# Side-chain swaps in a nanobody designed against a Paenibacillus signal peptidase

The target was an endoplasmic reticulum-type signal peptidase from Paenibacillus, or possibly one domain of it: MLASKGYVDIPSHGVSMFPLIRTGNICRFEPFSAERLQAGDILLYLSDKGVLVGHRYCRQTRENGRTLFICKGDSQDYDDPPLTSEQLLGRLVSIRKGRVELRADGLLLAGWGKIIIRLPLLSTGIHWYLRAARKLRGMKAVT

The starting binder was a nanobody of 113 residues: DVQLQASGGGSVQAGGSLRLSCVASQNISSFITMGWYRQVPGSQRERVALILDDWLLYAGSVEGRFTISRDNAKNSIYLQMNNLKPEDSAVYYCRASRGGSYWGQGTQVTVSS

The two are predicted to dock like this:
Amino acid sequence: MLASKGYVDIPSHGVSMFPLIRTGNICRFEPFSAERLQAGDILLYLSDKGVLVGHRYCRQTRENGRTLFICKGDSQDYDDPPLTSEQLLGRLVSIRKGRVELRADGLLLAGWGKIIIRLPLLSTGIHWYLRAARKLRGMKAVT
Amino acid sequence: DVQLQASGGGSVQAGGSLRLSCVASQNISSFITMGWYRQVPGSQRERVALILDDWLLYAGSVEGRFTISRDNAKNSIYLQMNNLKPEDSAVYYCRASRGGSYWGQGTQVTVSS
Repeated sequence: MLASKGYVDIPSHGVSMFPLIRTGNICRFEPFSAERLQAGDILLYLSDKGVLVGHRYCRQTRENGRTLFICKGDSQDYDDPPLTSEQLLGRLVSIRKGRVELRADGLLLAGWGKIIIRLPLLSTGIHWYLRAARKLRGMKAVT
Repeated sequence: DVQLQASGGGSVQAGGSLRLSCVASQNISSFITMGWYRQVPGSQRERVALILDDWLLYAGSVEGRFTISRDNAKNSIYLQMNNLKPEDSAVYYCRASRGGSYWGQGTQVTVSS
């Protein structure tokens, strides 16, 4: 039958991972071990509503004896709903931006991941920047 | 408005095999994910196997024993379960997702020691 290729390529949509991941970038995800997750990794997960989401892993928490995983978009100032291990599908290994491929373990992507997790006001700043930029584009479109 | 109908459950002795089938009412090539989940009474439903594009994912407890597959012409997905163990006893559900989730009715699998 079909042989698994050990990874999946997901085109990015929206702005939740702005500025590093933008609409049209191709994100490659691979299997991972939960014991080897590090804050700042980007996870592919299946939401409770059945939507695929690629967001940044922040931390674990425990609720009623269960381990839950907390992810967030880089441009969001709030956490995603907590995730169970069964919802986690893969970990980002590379981003293809046209002909350029950036590796998740490279200095740029790994460094950004550590910074954005440690400085939550940066996500807030990105959020307000995107809100202001959308407003300016709306003003330009008025004729 | 998608309907999924799971079948193929039953009782077997440990070491036996079963094949679960799930037939969709619509073209399965339009779904982003398809998979099998199982639930024991009193426990959370857990993912057993998932198809995402050409990527096949298995729970660690079933890897090497179970195989998920699909047949687009028959609008069906399958779970071949080999070397069954008593801890595999559960109600098995198929799921398909396309911006929302659709669940089949469960089919009981019982493995005797």

Residues are numbered sequentially along each chain, not by an antibody scheme. The site combined the target's nonpolar strand residues V8, L46, L52 and L89 with nearby loops and a helix bearing E86. From the binder's second complementarity-determining region (CDR2), W55 lay against target G6, Y7, V8, E30, P31 and L89. CDR1 met target L52, CDR3 reached target L46 and G50, and framework R47 hydrogen-bonded to the target backbone at E86 and L88. All structures and outcomes here reflect a computational prediction, not a laboratory measurement. Each candidate was compared with the parent sequence, the best design up to that point.

## L56G/G100S

L56G/G100S was predicted to strengthen binding and became the parent sequence. Binder L56 had rested on target S4 and formed a backbone hydrogen bond there, whereas G56 bonded backbone to backbone with target K5. Binder S100 only grazed target D48. The pose shifted, bringing binder I32, T33 and Y37 against target L46, L89 and E86, respectively, at the expense of some other packing. Glycine's flexibility may have allowed this, but neither swap was tested alone.

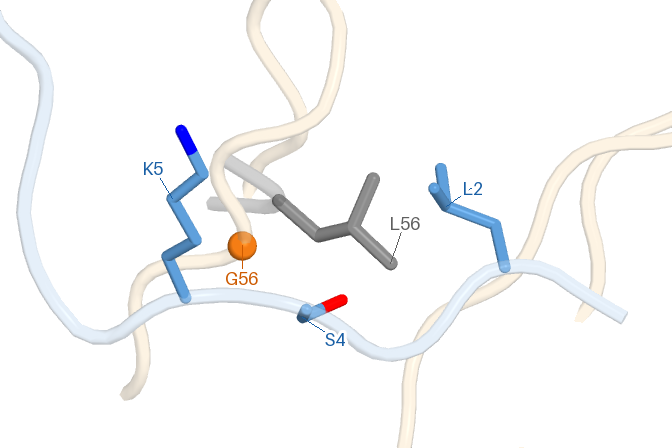
L56G beside target L2, S4 and K5, with the old side chain in gray, the new in orange and target residues in blue. Throughout, dashed lines are the polar contacts of just the one model drawn; only those that persist from model to model count as bonds in the text.

## L50M/R98L

The L50M/R98L candidate scored far below the parent sequence. Binder L50 had made nonpolar contact with target L89, while R98 lay at the fringe, near target G50. The candidate could not be placed reliably, leaving it unclear whether the more flexible methionine or the lost charge mattered more.

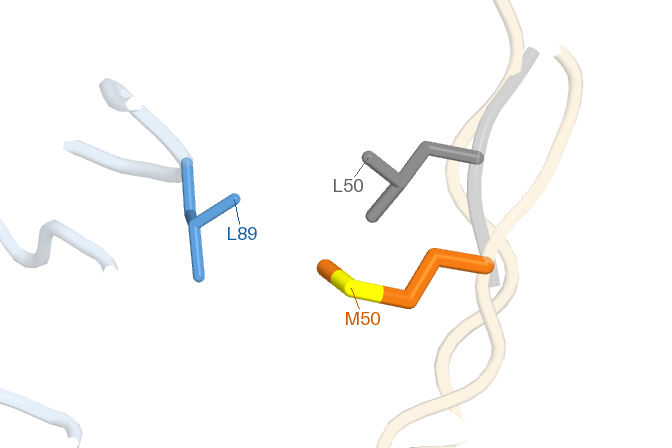
The binder's L50M swap, shown with target L89.

## R98L/G99N

With R98L/G99N, predicted affinity was much lower. Binder R98 and G99 had only skimmed the target's L46–G50 stretch, and no dependable pose emerged after the swaps. Such light contacts do not explain the loss, although a change in CDR3 shape might.

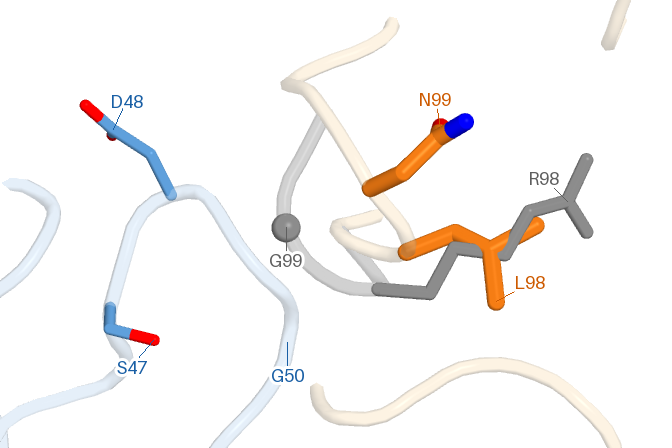
G99N and R98L laid onto the parent's pose, with target S47, D48 and G50.

## S29L/G56L/S100G

S29L/G56L/S100G was inferior by the score. Binder position 29 made no lasting contact as either residue. Restoring L56 recovered its interactions with target S4, and G100 formed a backbone hydrogen bond with target K49, but the packing gained by binder I32, T33 and Y37 disappeared. This candidate was the starting sequence plus S29L, so the decline probably reflected the undoing of the earlier pair.

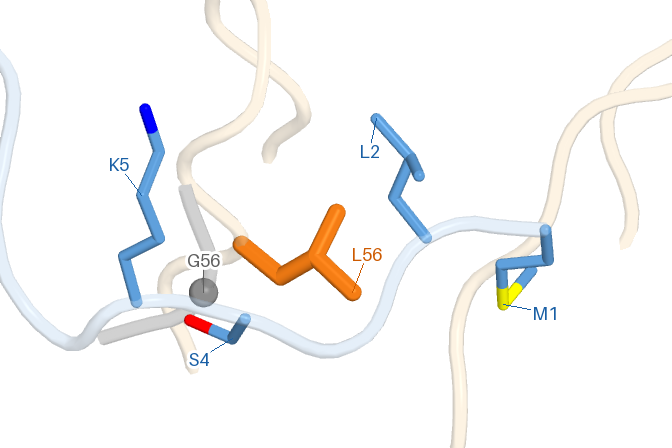
The binder's G56L swap near target M1, L2, S4 and K5.

## R95L/S97T/G99A

The candidate carrying R95L/S97T/G99A was expected to be a far weaker binder. In the parent, binder R95 lay against target E86, while S97 and G99 made glancing contact around target L46. No trustworthy complex was obtained. Leucine removed a positive charge beside an acidic residue, and alanine may have restricted the loop, but these effects could not be separated.

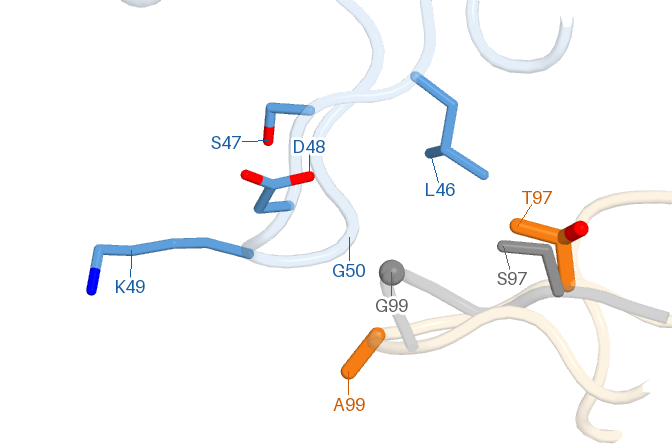
G99A and S97T superimposed on the parent's pose, with target L46, S47, D48, K49 and G50.

## W55L/Y58Q/R98Y

W55L/Y58Q/R98Y was predicted to weaken binding sharply. Binder W55 had spanned target G6–V8, E30, P31 and L89, whereas Y58 and R98 were peripheral. The new arrangement was uncertain. Leucine cannot cover as much surface as tryptophan's flat double ring, making W55L a plausible, though unisolated, cause.

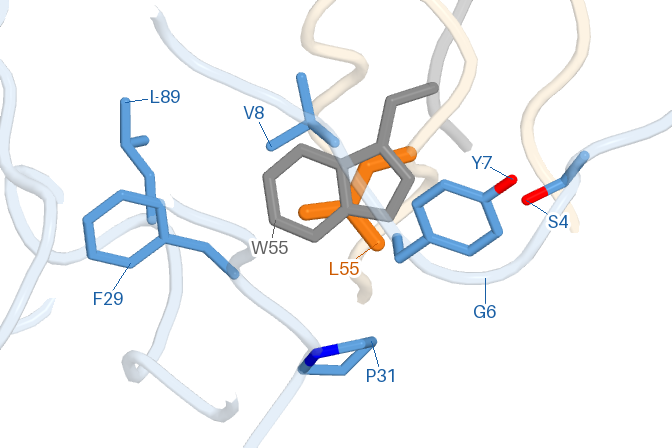
The binder's W55L swap among target S4, G6, Y7, V8, F29, P31 and L89.

## D54Y/L57S/G99H

Predicted affinity fell steeply with D54Y/L57S/G99H. Binder L57 had rested on target P31, D54 had brushed target L2–K5, and G99 had skirted the target loop around D48. The candidate found no convincing placement. Serine may have given up useful nonpolar contact, or the new rings may have been difficult to accommodate.

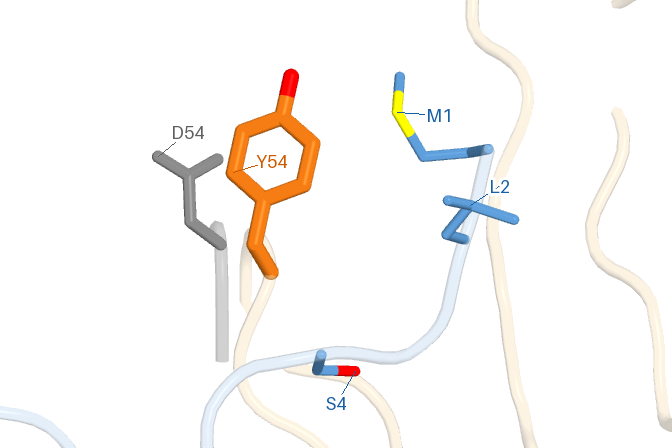
The binder's D54Y swap alongside target M1, L2 and S4.

## W55L/G56N/S100G

W55L/G56N/S100G scored far below the parent sequence. It replaced the broadly engaged binder W55, the G56 that bonded to target K5, and the S100 bordering target D48. Its contacts could not be assigned with confidence. The recurrence of W55L in a large loss, with different companions, reinforced the inference that the tryptophan anchored CDR2.

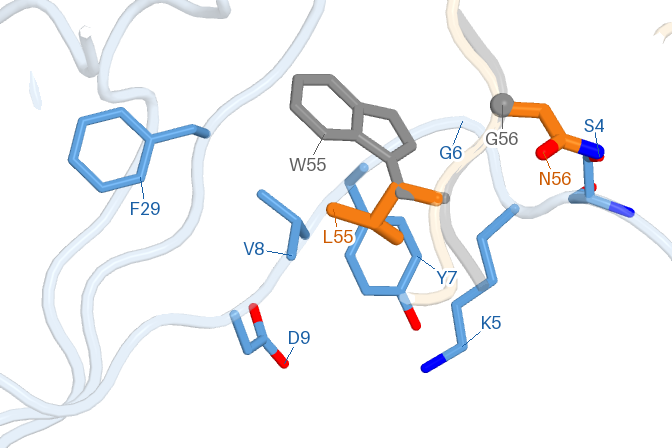
W55L and G56N laid onto the parent's pose, with target S4 through D9 and F29.

## G56F/G99D

G56F/G99D was expected to give a weaker binder. Like leucine before it, binder F56 contacted target S4 in place of glycine's bond to target K5. Binder D99 only just reached target K49, with no salt bridge. The pose shifted, restoring binder L52 against target L52 and binder L57 against target L89, while I32, T33 and Y37 lost their added packing. Either swap could have caused the decline.

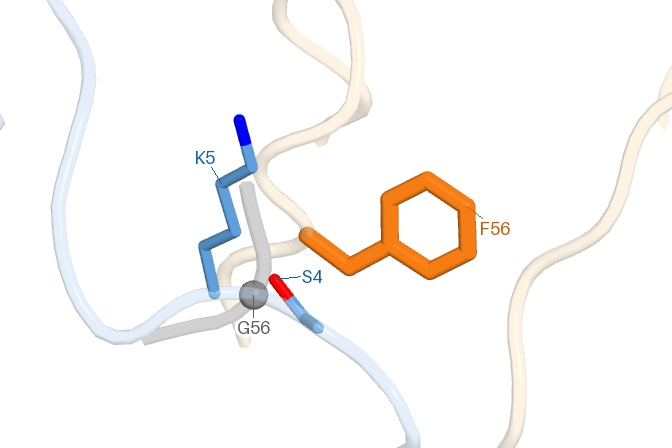
The binder's G56F swap next to target S4 and K5.

## L57I/Y58L/S97I

By the score, L57I/Y58L/S97I was greatly inferior. Binder position 57 moved from target P31 to L89, position 58 lost its faint contact with target S4, and I97 remained marginal near target L46 and G50. Binder D53 gained a salt bridge with target K5, but I32, T33 and Y37 again lost packing. These changes did not clearly account for the size of the drop.

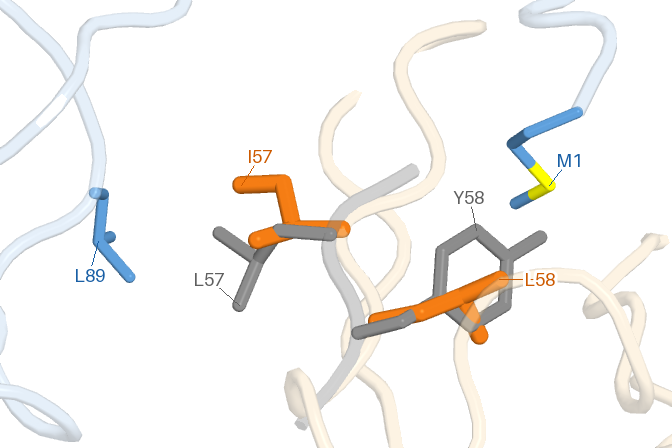
L57I and Y58L with target M1 and L89, the parent laid onto the new pose.

## I32T/L50W/Y58N

The I32T/L50W/Y58N candidate had much lower predicted affinity. Binder T32 kept isoleucine's contacts with target L46 and L52, W50 reached target P31 as well as L89, and N58 met target A3. In the shifted pose, binder W55 gained target I10 but left G6 and Y7. Bulk at position 50 may have displaced it, and polar threonine may have suited the target leucines less well.

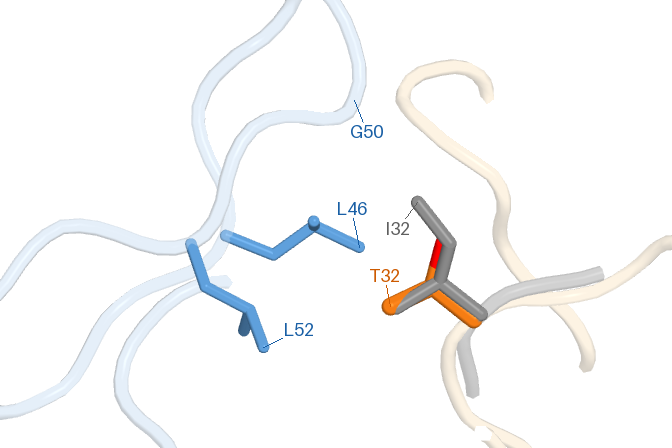
The binder's I32T swap with target L46, G50 and L52.

## I32W/T33W/L57Y

I32W/T33W/L57Y was predicted to weaken binding. Binder W32 largely relinquished target L46 and L52. W33 left target L89 to cover them and hydrogen-bonded to the backbone of target G50, while binder Y57 moved from target P31 to bond with the L89 backbone. However, binder W55 lost target L89, and R47 lost its bond to target L88. The larger aromatics apparently gained contacts at the cost of established ones.

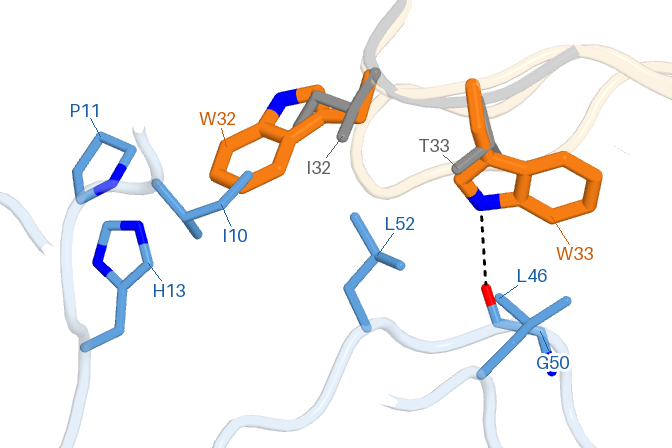
T33W and I32W with target I10, P11, H13, L46, G50 and L52, the parent overlaid on the new pose.

## D53R/G56F/S101H

D53R/G56F/S101H scored above the parent sequence and replaced it. Binder S101 had made no stable contact, but H101 lay against target L46, D48 and G50 and hydrogen-bonded to the S47 and D48 backbone. Histidine's polar ring plausibly suited this mixture of nonpolar surface and exposed backbone.

Binder position 53 exchanged a faint contact with target L2 for packing against V8, while F56 only grazed target S4 and K5. The gain could not be assigned to one swap. It came despite the loss of the added I32, T33 and Y37 packing, which was evidently dispensable.

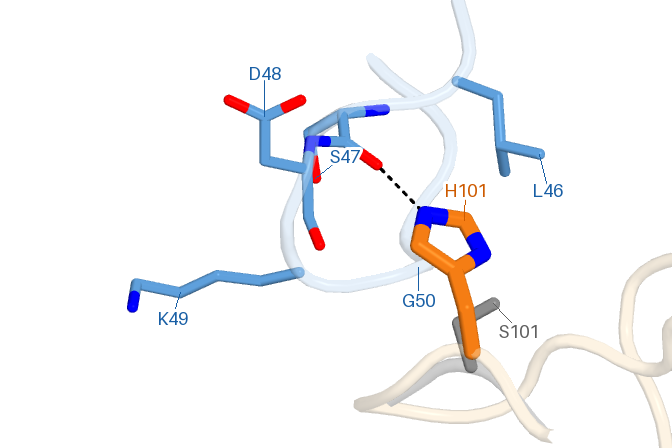
S101H with target L46, S47, D48, K49 and G50, the parent laid onto the new pose.

## W55K/Y58I/G99W

A far weaker binder was expected from W55K/Y58I/G99W. In the parent, binder W55 supplemented its broad packing with a hydrogen bond to the target K5 backbone, G99 paired with the backbone of target G50, and Y58 skimmed target M1–A3. No reliable pose remained. Lysine probably replaced the aromatic surface poorly, and tryptophan may have crowded CDR3.

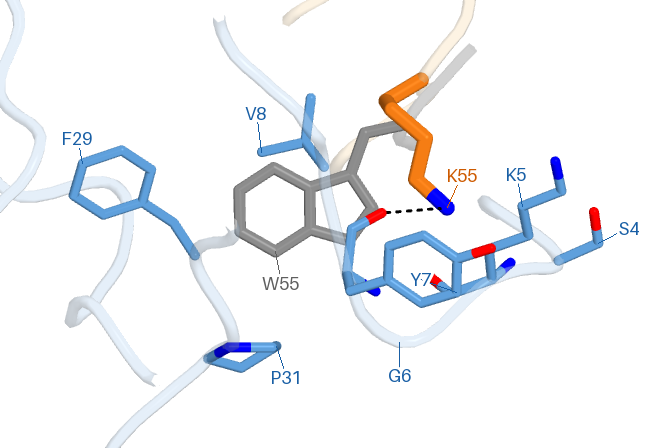
The binder's W55K swap among target S4 through V8, F29 and P31.

## S29E/Y58L/A59F

Predicted affinity was higher with S29E/Y58L/A59F, and all three swaps were kept. Binder positions 58 and 59 had been marginal, but L58 now lay against target L2 and paired with its backbone, while F59 covered target M1. Binder E29 made no persistent contact. Elsewhere, binder R53 and F56 gained hydrogen bonds to the target backbone at D9 and S4, respectively.

Nonpolar side chains probably suited the target's N-terminal methionine and leucine. Because Y58L had also appeared in a much poorer candidate, any benefit seemed to depend on its surroundings.

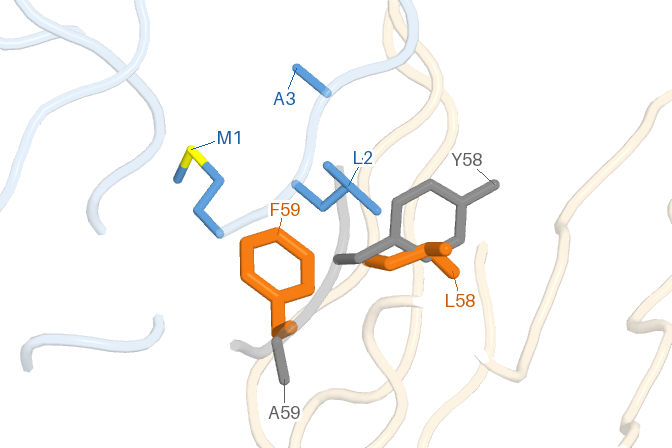
The binder's Y58L and A59F swaps beside target M1, L2 and A3.

## The design carrying S29E/D53R/L56F/Y58L/A59F/G100S/S101H

The best design scored far above the starting sequence and had a confidently predicted interface: DVQLQASGGGSVQAGGSLRLSCVASQNIESFITMGWYRQVPGSQRERVALILRDWFLLFGSVEGRFTISRDNAKNSIYLQMNNLKPEDSAVYYCRASRGSHYWGQGTQVTVSS

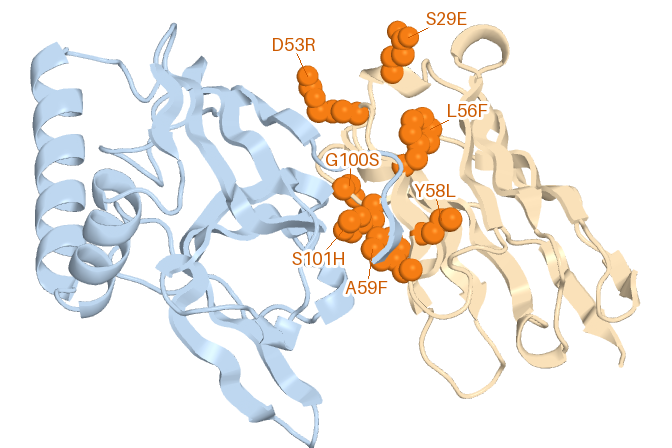
The final complex, with the target in pale blue, the binder in pale orange and side chains that differ from the start as orange spheres.

## What this target wants from a binder

The predictions favored tryptophan at binder position 55, spread across target Y7, V8, P31, L89 and their neighbors. Beyond it, they favored nonpolar residues at 56–59 along target M1–S4, with backbone hydrogen bonds from 56 and 58. If the target sequence is an excised domain, that terminus may present differently in the whole protein. Binder R53 engaged target D9–P11, D54 formed a salt bridge with target K5, and framework R47 held the target backbone at E86 and L88.

On the target's L46–L52 segment, the preferred arrangement placed nonpolar binder I32 and L52 against target L52. Small binder residues G99 and S100 paired with the backbone of target G50 and K49, and binder H101 supplied a ring able both to pack and to hydrogen-bond.

The predictions disfavored every candidate that replaced binder W55, G99, R98, L50, L57 or I32, although those swaps always came with others. They also argued against bulk that disturbed the contacts of W55 or R47, and for extending the interface at its edges while those contacts stayed in place.